# Substitutions in an antibody Fv against a Nocardiopsis DUF4259 protein

The target was a DUF4259 domain-containing protein from an unclassified Nocardiopsis. Its site was a stretch of helices and loops rich in aspartate and glutamate, with aromatic and aliphatic patches among the charges.

Target sequence: MGTWGAGVFENDTAEDLLEALAPMDSGGRERLLVSVLAPAGSVDPAEALAGVALVAVGISGNPVFSGAEDHPGMENWFRRDSLVGICGIALRVLQVMENESHQYWNGWIDEDDKAEALVDVARMKSMLSGG

Starting Fv: VH: QVHLEESGGGLVKPGGSLRLSCVASGFDFSRYRMSWIRQAPGKGLEWLSYILKYPFVSSNADSMKGRFTISRDNARSSLYLQVHSLRVEDTAVYYCARRDRDPHGRTGAFDHWGQGTLVTVSS VL: QSALTQPPSASGTPGQRVTISCSGSSSDFRNYLWHWYQQLPGTAPKLLIYSDNRRPSGVPDRFSGSRSGTSASLAISGLRSEDEADYYCAAVGPPGRITVFGTGTKVTVL

Folding the sequences together gives this model.
């Protein structure tokens, strides 16, 4: 059927963030990413997960998520020392989000889509642990 | 009670310029992608541009590149379209529209529209 | 680039079922989400069906949407005089940056 997939970048909210980041210089990118991940930052769960995925991509050097191919070079958008400094924040956001009682997991119509989304969460967790 | 109200249309000669406005109420404007869509008399709907909640990021339809500039002022809950070098074929009703926002970001519908502002380009 | 084609008109008498087709010219439309808008005479468009077959609050259940491949269909059952309007399909591709509108269908109630 006509579905966009359920990967971390396969939604409007994530793509809005990627589109905003792509033309920025490195300072602007860092400020926006930190804003998305901060405790008082984004209230949009899809935006927060996309931010975590960007940290994971930058630390691992591996843009494995579907949709990353539309933004070549995203693994180099952020400086390494900046990513090391926020990796702990990204892991904490991920720990909050991976709880299936989190409101983000409500309202999935297709259990296969929900399962696909959880695979990307597990992938991000593995990638961040490699840092 | 989501409401969108366009203004700034009117009669203008070819080569002229206008600034269209859209004032939003009843929702947190700062969290939504916004779009301009137009409809020439007796014709269908034509998407023109969108602007993300990140105000410096926007895109226009290829045919409109260079003549239209979309902007927003989140403090005033307002969306703008600056139209330049107007032509007779730009005569249309211009609508602002809100892009639906769901927790998974997977809908993409225009769930609320203003009533439009008429731009007439005539000599 | 890609277009969505609708019949220019459709008609029925009160109580009849009217269907409106919307066809995409590219296989890319298989991955799109499809919406329908109703435009009553002299008014702005209103969202009628979203995500292929869902109805917003306040839209009667006599309006239904369906999707097969690169084609979508809107059905109006129990046609009423107030249904006389223009109907536009729209498709939103992954990622949801671009909306492609259909050519529009004028529904006349005879």
């Amino acid at each position: 059927m006509g579905t966009w997939g359920a990967g971390v970048f396969e939604n409007d909210t994530a793509e809005d963030l990627l589109e905003a980041l792509a033309p920025m210089d490195s300072g602007g990118r860092e400020r926006l990413l930190v804003s998305v991940l901060a405790p008082a930052g984004s209230v949009d769960p899809a935006e927060a997960l996309a931010g975590v995925a960007l940290v994971a991509v930058g630390i691992s050097g591996n843009p494995v998520f579907s949709g990353a191919e539309d933004h070549p070079g995203m693994e180099n958008w952020f400086r390494r020392d900046s990513l090391v400094g926020i990796c702990g924040i990204a892991l904490r956001v991920l720990q909050v989000m991976e709880n299936e009682s989190h409101q983000y997991w409500n309202g999935w119509i297709d259990e296969d889509d929900k399962a696909e989304a959880l695979v990307d969460v597990a992938r991000m967790k593995s990638m961040l642990s490699g840092g | 009670q989501v409401h969108l109200e366009e203004s700034g249309g009117g009669l203008v000669k070819p080569g002229g310029s206008l600034r269209l406005s859209c004032v939003a109420s009843g929702f947190d404007f700062s969290r939504y992608r916004m779009s301009w869509i137009r409809q020439a008399p007796g014709k269908g709907l034509e998407w023109l541009s969108y602007i993300l909640k990140y105000p410096f990021v926007s895109s226009n339809a290829d045919s409109m590149k260079g003549r239209f500039t979309i902007s927003r002022d989140n403090a005033r809950s307002s969306l703008y379209l600056q139209v330049h070098s107007l032509r007779v074929e730009d005569t249309a009703v211009y609508y602002c529209a809100r892009r639906d926002r769901d927790p998974h970001g997977r809908t993409g519908a225009f769930d609320h529209w203003g009533q439009g502002t008429l731009v007439t380009v005539s000599s | 680039q890609s277009a969505l084609t609708q019949p220019p008109s459709a008609s029925g008498t009160p109580g009849q079922r009217v269907t409106i087709s919307c066809s995409g010219s590219s296989s890319d439309f298989r991955n799109y989400l499809w919406h329908w808008y109703q435009q009553l005479p002299g008014t702005a468009p209103k969202l009628l069906i979203y995500s292929d077959n869902r109805r917003p609050s306040g839209v009667p259940d006599r309006f239904s949407g369906s999707r097969s491949g690169t084609s979508a269909s809107l059905a109006i059952s129990g046609l009423r005089s107030e249904d006389e309007a223009d109907y536009y399909c729209a498709a939103v591709g992954p990622p949801g940056r671009i909306t492609v509108f259909g050519t529009g269908t004028k529904v006349t109630v005879l």

Binder residues are labelled heavy or light, and numbering is sequential along each chain. All structures and effects on binding described here were computed, not measured.

At the start, heavy CDR-H2 lay against the helix bearing target Asp16, Glu19 and Ala20. CDR-H3 reached target Asp12 and Trp108, while the light chain met target Trp4 and Glu15. Each round was compared with the parent, meaning the best design up to that point.

## Round 1: light Pro95→Arg

With light Pro95→Arg, predicted affinity fell, and the parent stayed. The CDR-L3 proline had rested against target Glu15. Arginine kept that contact and added salt bridges to target Glu15, Glu69 and Asp70. However, heavy Arg106 lost target Trp4 and Gly5, and heavy Tyr54 lost target Leu17, which may have outweighed the new charge pairs.

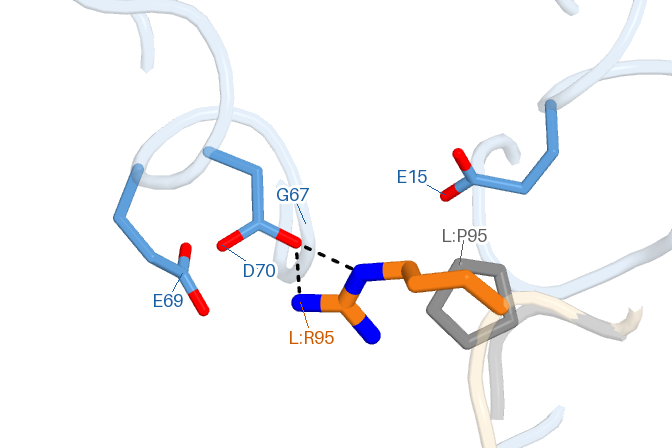
Light Pro95→Arg, with the old side chain gray, the new one orange, and target Glu15, Gly67, Glu69 and Asp70 blue. Only one of the repeated predictions is pictured each time, with dashes for its possible hydrogen bonds; the text follows the consensus of the predictions, so the two can differ.

## Round 2: heavy Asp100→Ile and light Pro94→Arg

Heavy Asp100→Ile with light Pro94→Arg was expected to enhance affinity, and both were carried forward. The pose shifted. Light Arg94 preserved the proline's packing against target Trp4 and formed salt bridges to target Glu69 and Asp70. In CDR-H3, heavy Ile100 only grazed target Asp12, replacing an aspartate with no stable partner. Both substitutions made the binder more positive, plausibly suiting this acidic site, but their effects were not separated.

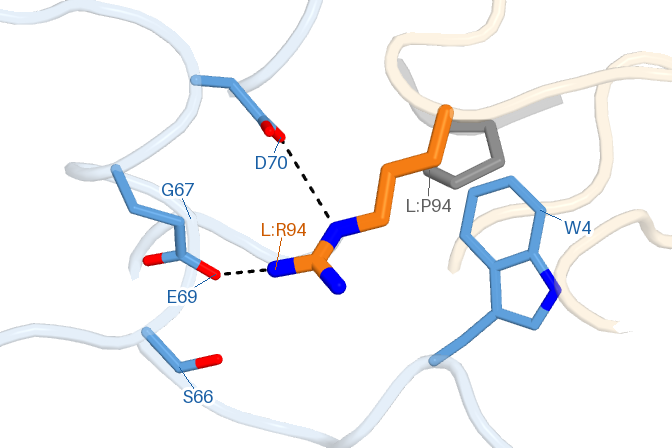
Light Pro94→Arg near target Trp4, Ser66, Glu69 and Asp70, with the old binder laid onto the new pose.

## Round 3: heavy Asp102→Asn

Predicted affinity rose with heavy Asp102→Asn, which joined the parent. This CDR-H3 residue kept its backbone hydrogen bonds to target Asp12 and now also packed against it. An amide of nearly the same shape probably preserved the fit while relieving repulsion between two carboxylates.

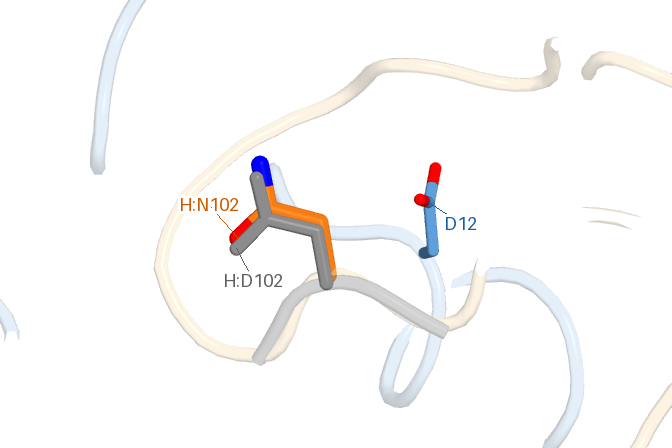
Heavy Asp102→Asn beside target Asp12.

## Round 4: light Gly93→Asp

Light Gly93→Asp left predicted affinity about the same and was not kept. Neither residue at this CDR-L3 position engaged the target consistently. Elsewhere, heavy Arg99 gained a salt bridge to target Asp16 while heavy Arg33 lost one to target Glu19, perhaps an even trade.

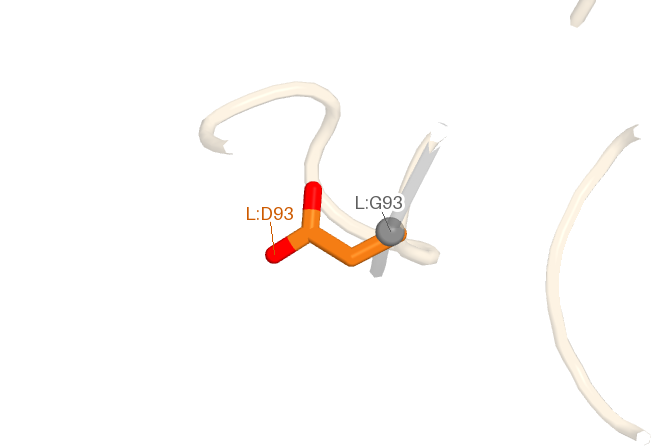
Light Gly93→Asp, with no target residue close enough to be drawn.

## Round 5: heavy Tyr50→His and Asn102→Gln

The design with heavy Tyr50→His and Asn102→Gln was predicted to bind far more weakly and was discarded. In CDR-H2, histidine retained the tyrosine's hydrogen bond to target Glu19 but lost its packing. The longer glutamine gave up the backbone bonds to target Asp12, and heavy Gly105 switched its own from target Asp12 to Glu10. A disturbed CDR-H3 was a plausible cause, although the histidine could have contributed.

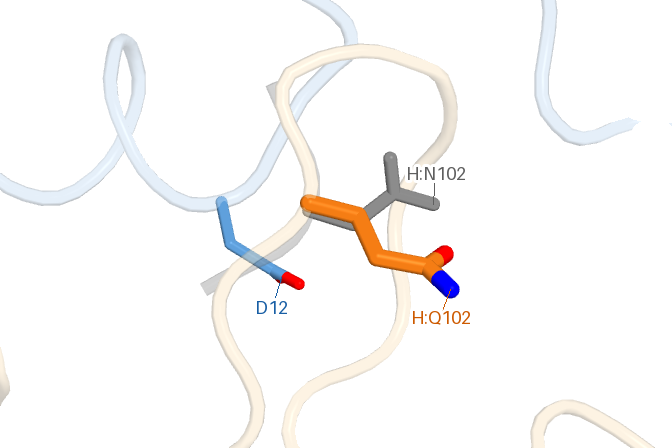
Heavy Asn102→Gln beside target Asp12.

## Round 6: heavy Arg101→Tyr and light Asp52→Gln

Heavy Arg101→Tyr with light Asp52→Gln was inferior by the score, so the parent stood. The CDR-H3 tyrosine replaced a salt bridge to target Asp44 with hydrogen bonds to target Thr13 and Asp44, and packed against the threonine. Light residue 52, in CDR-L2, remained at the fringe of target Trp4. These contacts did not settle which substitution caused the decline.

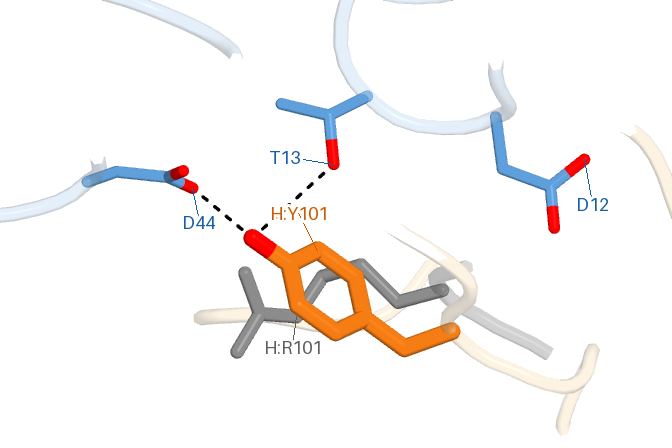
Heavy Arg101→Tyr with target Asp12, Thr13 and Asp44.

## Round 7: light Gly96→Leu

Predicted affinity was essentially unchanged by light Gly96→Leu, which was set aside. Where the CDR-L3 glycine had only brushed target Glu15, leucine packed against it and made a backbone hydrogen bond. Heavy Arg106 also gained bonds to target Trp4 and Glu10. The extra contacts brought no evident benefit.

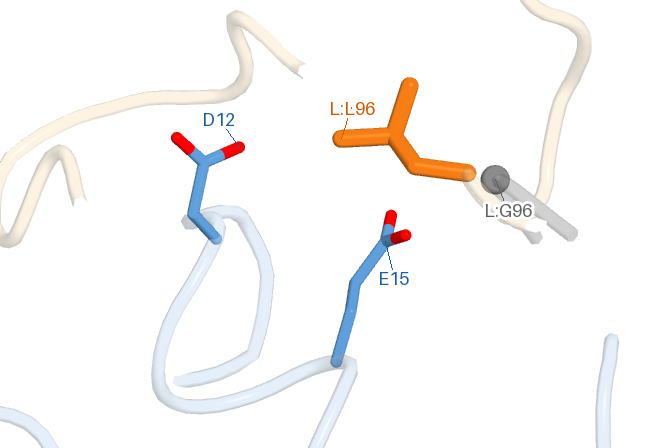
Light Gly96→Leu near target Asp12 and Glu15.

## Round 8: heavy Gly105→Glu and light Asp52→Asn

Heavy Gly105→Glu with light Asp52→Asn was level with the parent by the score, and neither was retained. The CDR-H3 glutamate kept the backbone bond to target Asp12 but brought negative charge near target Asp113. Light Asn52 gained a hydrogen bond to target Thr3. Repulsion and new bonding may have cancelled.

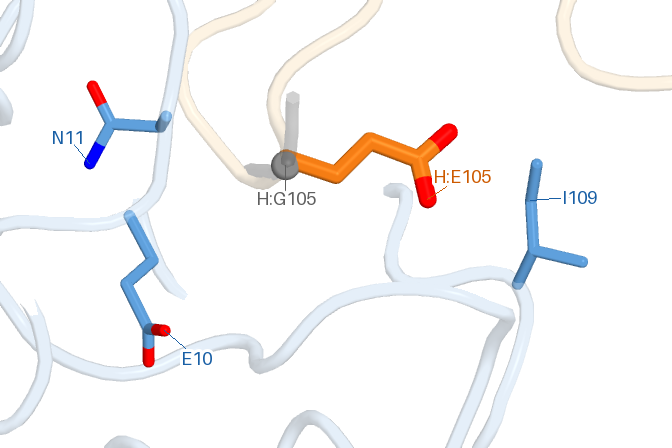
Heavy Gly105→Glu with target Glu10, Asn11 and Ile109.

## Round 9: heavy Leu52→Asp and light Asp52→Phe

Predicted affinity fell sharply with heavy Leu52→Asp and light Asp52→Phe, and both were dropped. The CDR-H2 leucine had lain across target Asp16, Glu19 and Ala20. Aspartate touched only target Asp16, setting like charges together, and heavy Tyr50 lost its hydrogen bond to target Glu19. Light Phe52 made no lasting contact, so the heavy substitution was the likelier cause, though it was not tested alone.

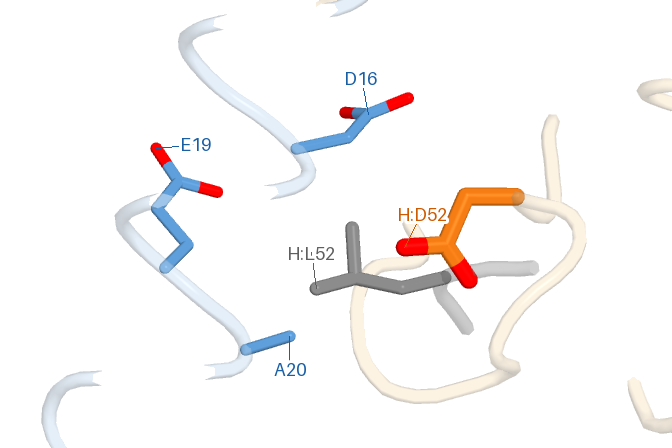
Heavy Leu52→Asp facing target Asp16, Glu19 and Ala20.

## Round 10: heavy Asn102→Leu

Heavy Asn102→Leu was expected to reduce affinity, so asparagine stayed. Leucine lost the packing and backbone bonds with target Asp12, while neighbouring heavy Pro103 and His104 lost contacts with target Tyr104. Backbone bonds can depend on the side chain: a short, neutral, polar residue seemed best at holding this loop in place.

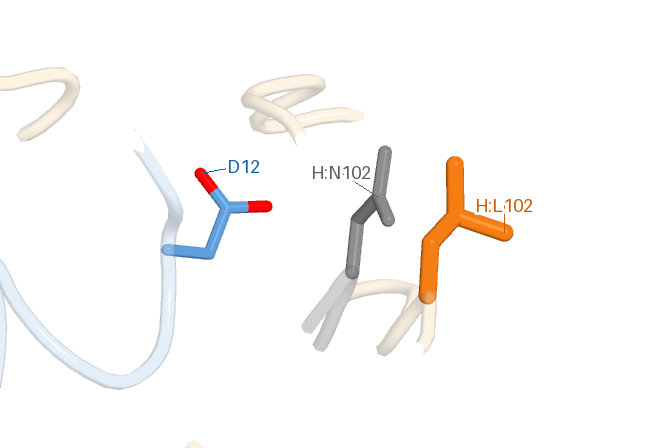
Heavy Asn102→Leu beside target Asp12.

## Round 11: heavy Tyr54→His and light Leu33→Ile

With heavy Tyr54→His and light Leu33→Ile, predicted affinity held steady and the parent remained. The smaller CDR-H2 ring still met target Ala20 and Leu32, but lost target Asp16, Leu17 and the hydrogen bond to Glu47. In CDR-L1, isoleucine covered target Trp4 as leucine had. New contacts, including a salt bridge from heavy Arg99 to target Asp16, may have compensated.

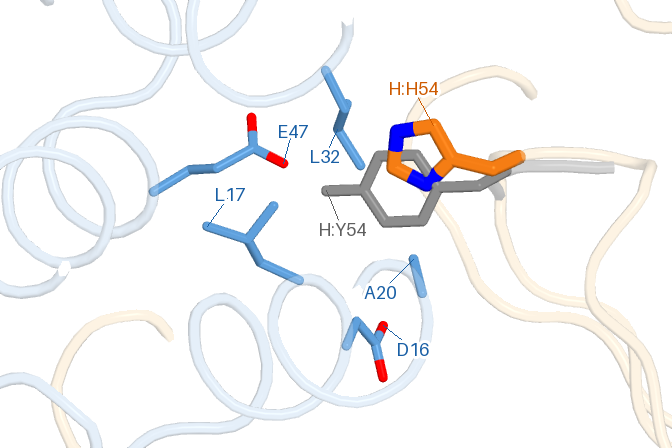
Heavy Tyr54→His among target Asp16, Leu17, Ala20, Leu32 and Glu47.

## Round 12: heavy Arg33→Ser and light Leu33→Val

The design with heavy Arg33→Ser and light Leu33→Val was predicted to bind about as tightly as the parent and was not adopted. In CDR-H1, serine replaced salt bridges to target Asp16 and Glu19 with a hydrogen bond to the aspartate. Valine still rested on target Trp4. Heavy Arg31 gained a salt bridge to target Asp44, possibly offsetting the loss.

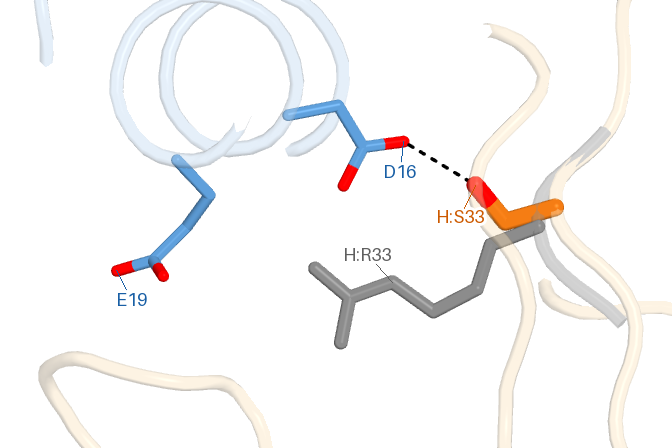
Heavy Arg33→Ser with target Asp16 and Glu19.

## Round 13: light Asn31→Gly and Arg94→Pro

Light Asn31→Gly with light Arg94→Pro made no clear difference to predicted affinity, and the parent was kept. Restoring proline exchanged salt bridges to target Glu10, Glu69 and Asp70, and a hydrogen bond to Ser66, for packing on target Asp70. The CDR-L1 glycine merely skimmed target Trp4, and heavy Arg106 paired with target Glu10. This result cautioned against crediting round 2 to light Arg94 alone.

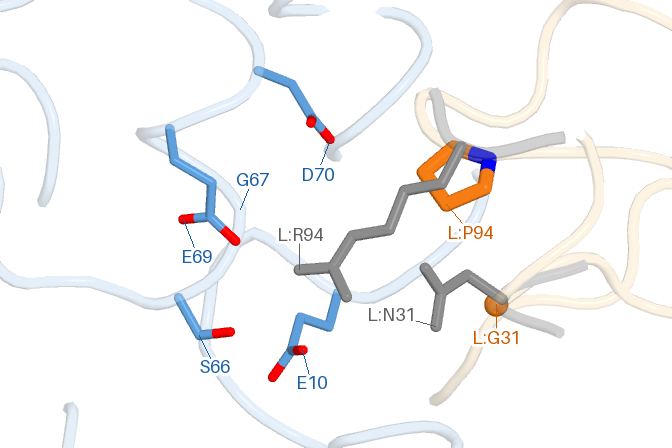
Light Arg94→Pro and Asn31→Gly, with target Glu10, Ser66, Glu69 and Asp70.

## Round 14: heavy Arg101→Asn and Gly105→Ile

Predicted affinity was higher with heavy Arg101→Asn and Gly105→Ile, and both entered the parent. Asparagine traded the salt bridge to target Asp44 for a hydrogen bond to target Thr13, while isoleucine kept the backbone bond to target Asp12. Heavy Arg99 gained contacts with target Asp12 and Asp16, and heavy Arg106 a backbone bond to target Glu10. Together the substitutions may have seated CDR-H3 better. Evidently the salt bridge lost both here and in round 6 was not essential.

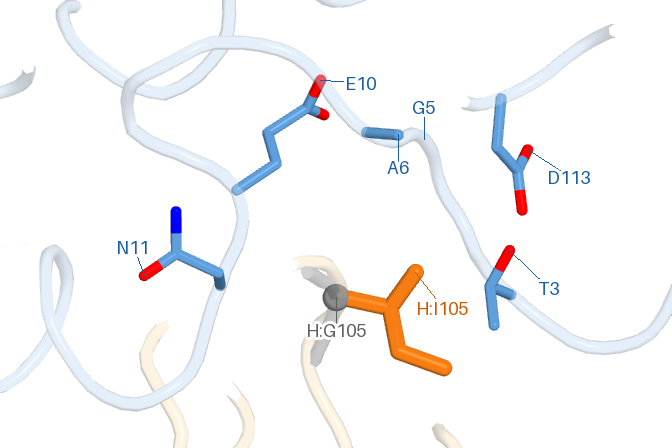
Heavy Gly105→Ile near target Thr3, Ala6, Glu10, Asn11 and Asp113.

## Round 15: light Asp52→Met

Light Asp52→Met was comparable to the parent by the score and was left behind. Methionine reached target Trp4, where aspartate had no stable contact, while heavy His104 lost its packing on target Gly107. Added nonpolar contact at this edge seemed to matter little.

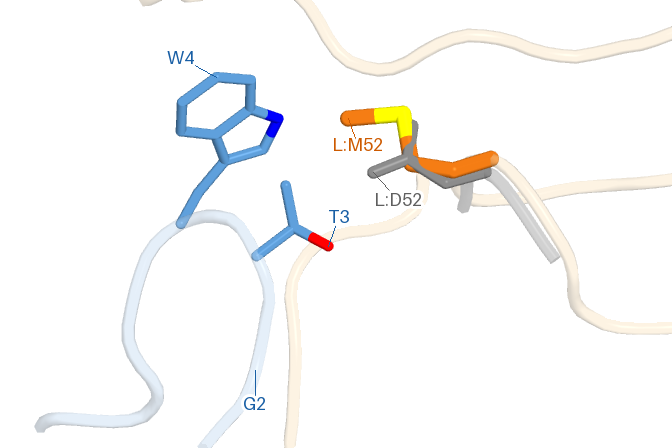
Light Asp52→Met with target Gly2, Thr3 and Trp4.

## Round 16: heavy Arg31→His

Predicted affinity was about the same after heavy Arg31→His, so arginine remained. In CDR-H1, histidine packed against target Asp44 instead of forming a salt bridge with it. The charge pair may have been worth little, as often happens when water competes for both partners.

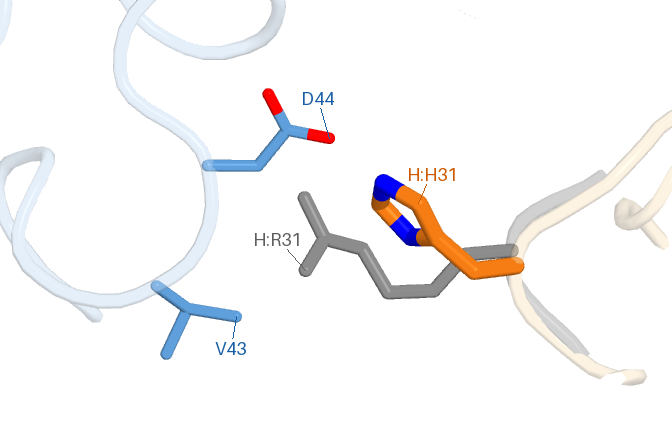
Heavy Arg31→His beside target Val43 and Asp44.

## Round 17: heavy Lys53→Glu and Tyr54→Phe

Heavy Lys53→Glu with heavy Tyr54→Phe was expected to reduce affinity greatly, and neither was kept. The charge reversal in CDR-H2 removed salt bridges to target Asp44 and Glu47 and placed a carboxylate near target Asp16. Phenylalanine lost the hydrogen bond to target Glu47 and nearly all the ring's packing, only glancing off target Ala20. Since heavy His54 had been tolerated without that bond, the charge reversal was the likelier cause, though it was not isolated.

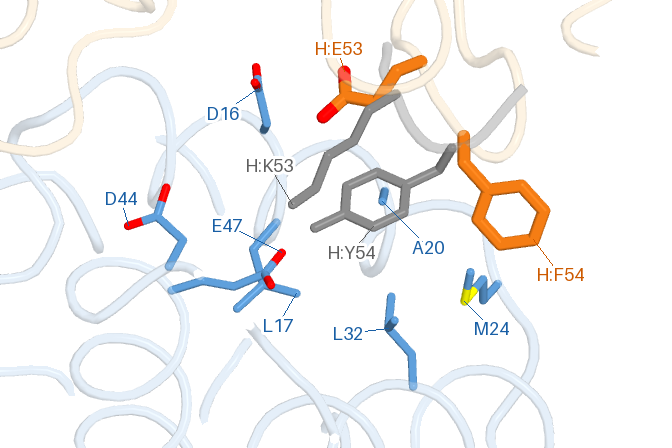
Heavy Lys53→Glu and Tyr54→Phe with target Asp16, Ala20, Leu32, Asp44 and Glu47.

## The final design

The best design came from round 14 and was predicted to bind far more tightly than the start, with a confidently modelled interface. It carried heavy Asp100→Ile, Arg101→Asn, Asp102→Asn and Gly105→Ile, plus light Pro94→Arg.

Final Fv: VH: QVHLEESGGGLVKPGGSLRLSCVASGFDFSRYRMSWIRQAPGKGLEWLSYILKYPFVSSNADSMKGRFTISRDNARSSLYLQVHSLRVEDTAVYYCARRINNPHIRTGAFDHWGQGTLVTVSS VL: QSALTQPPSASGTPGQRVTISCSGSSSDFRNYLWHWYQQLPGTAPKLLIYSDNRRPSGVPDRFSGSRSGTSASLAISGLRSEDEADYYCAAVGRPGRITVFGTGTKVTVL

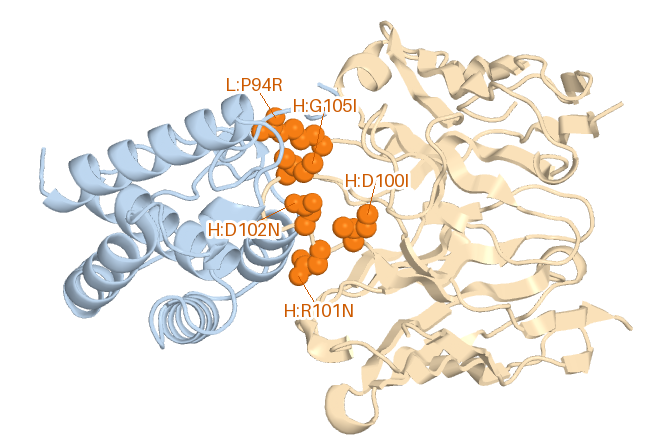
The final complex, with the target pale blue, the binder pale orange and the side chains that differ from the start as orange spheres.

## What the predictions favored

The predictions favored a CDR-H3 whose backbone hydrogen-bonded to target Asp12, with heavy His104 lying against target Tyr104 and Trp108. The clearest preference was for a short, neutral amide at heavy 102, where asparagine surpassed both aspartate and leucine. Heavy Ile100, Asn101 and Ile105 were supported only as members of pairs.

In CDR-H2, the favored arrangement had nonpolar heavy Leu52 across the target helix, positive heavy Lys53 paired with target Asp44 and Glu47, and heavy Tyr50 bonded to target Glu19. A ring at heavy 54, tyrosine or histidine, met target Ala20 and Leu32.

Other positions were more permissive. Leucine, isoleucine or valine at light 33 could cover target Trp4, and designs lacking arginine at heavy 31, heavy 33 or light 94 held their predicted affinity, so extra salt bridges were no guarantee of gain. Above all, the predictions argued against designs that put carboxylates at heavy 52 or 53, close to target Asp16, or that loosened the hold of CDR-H3 on target Asp12.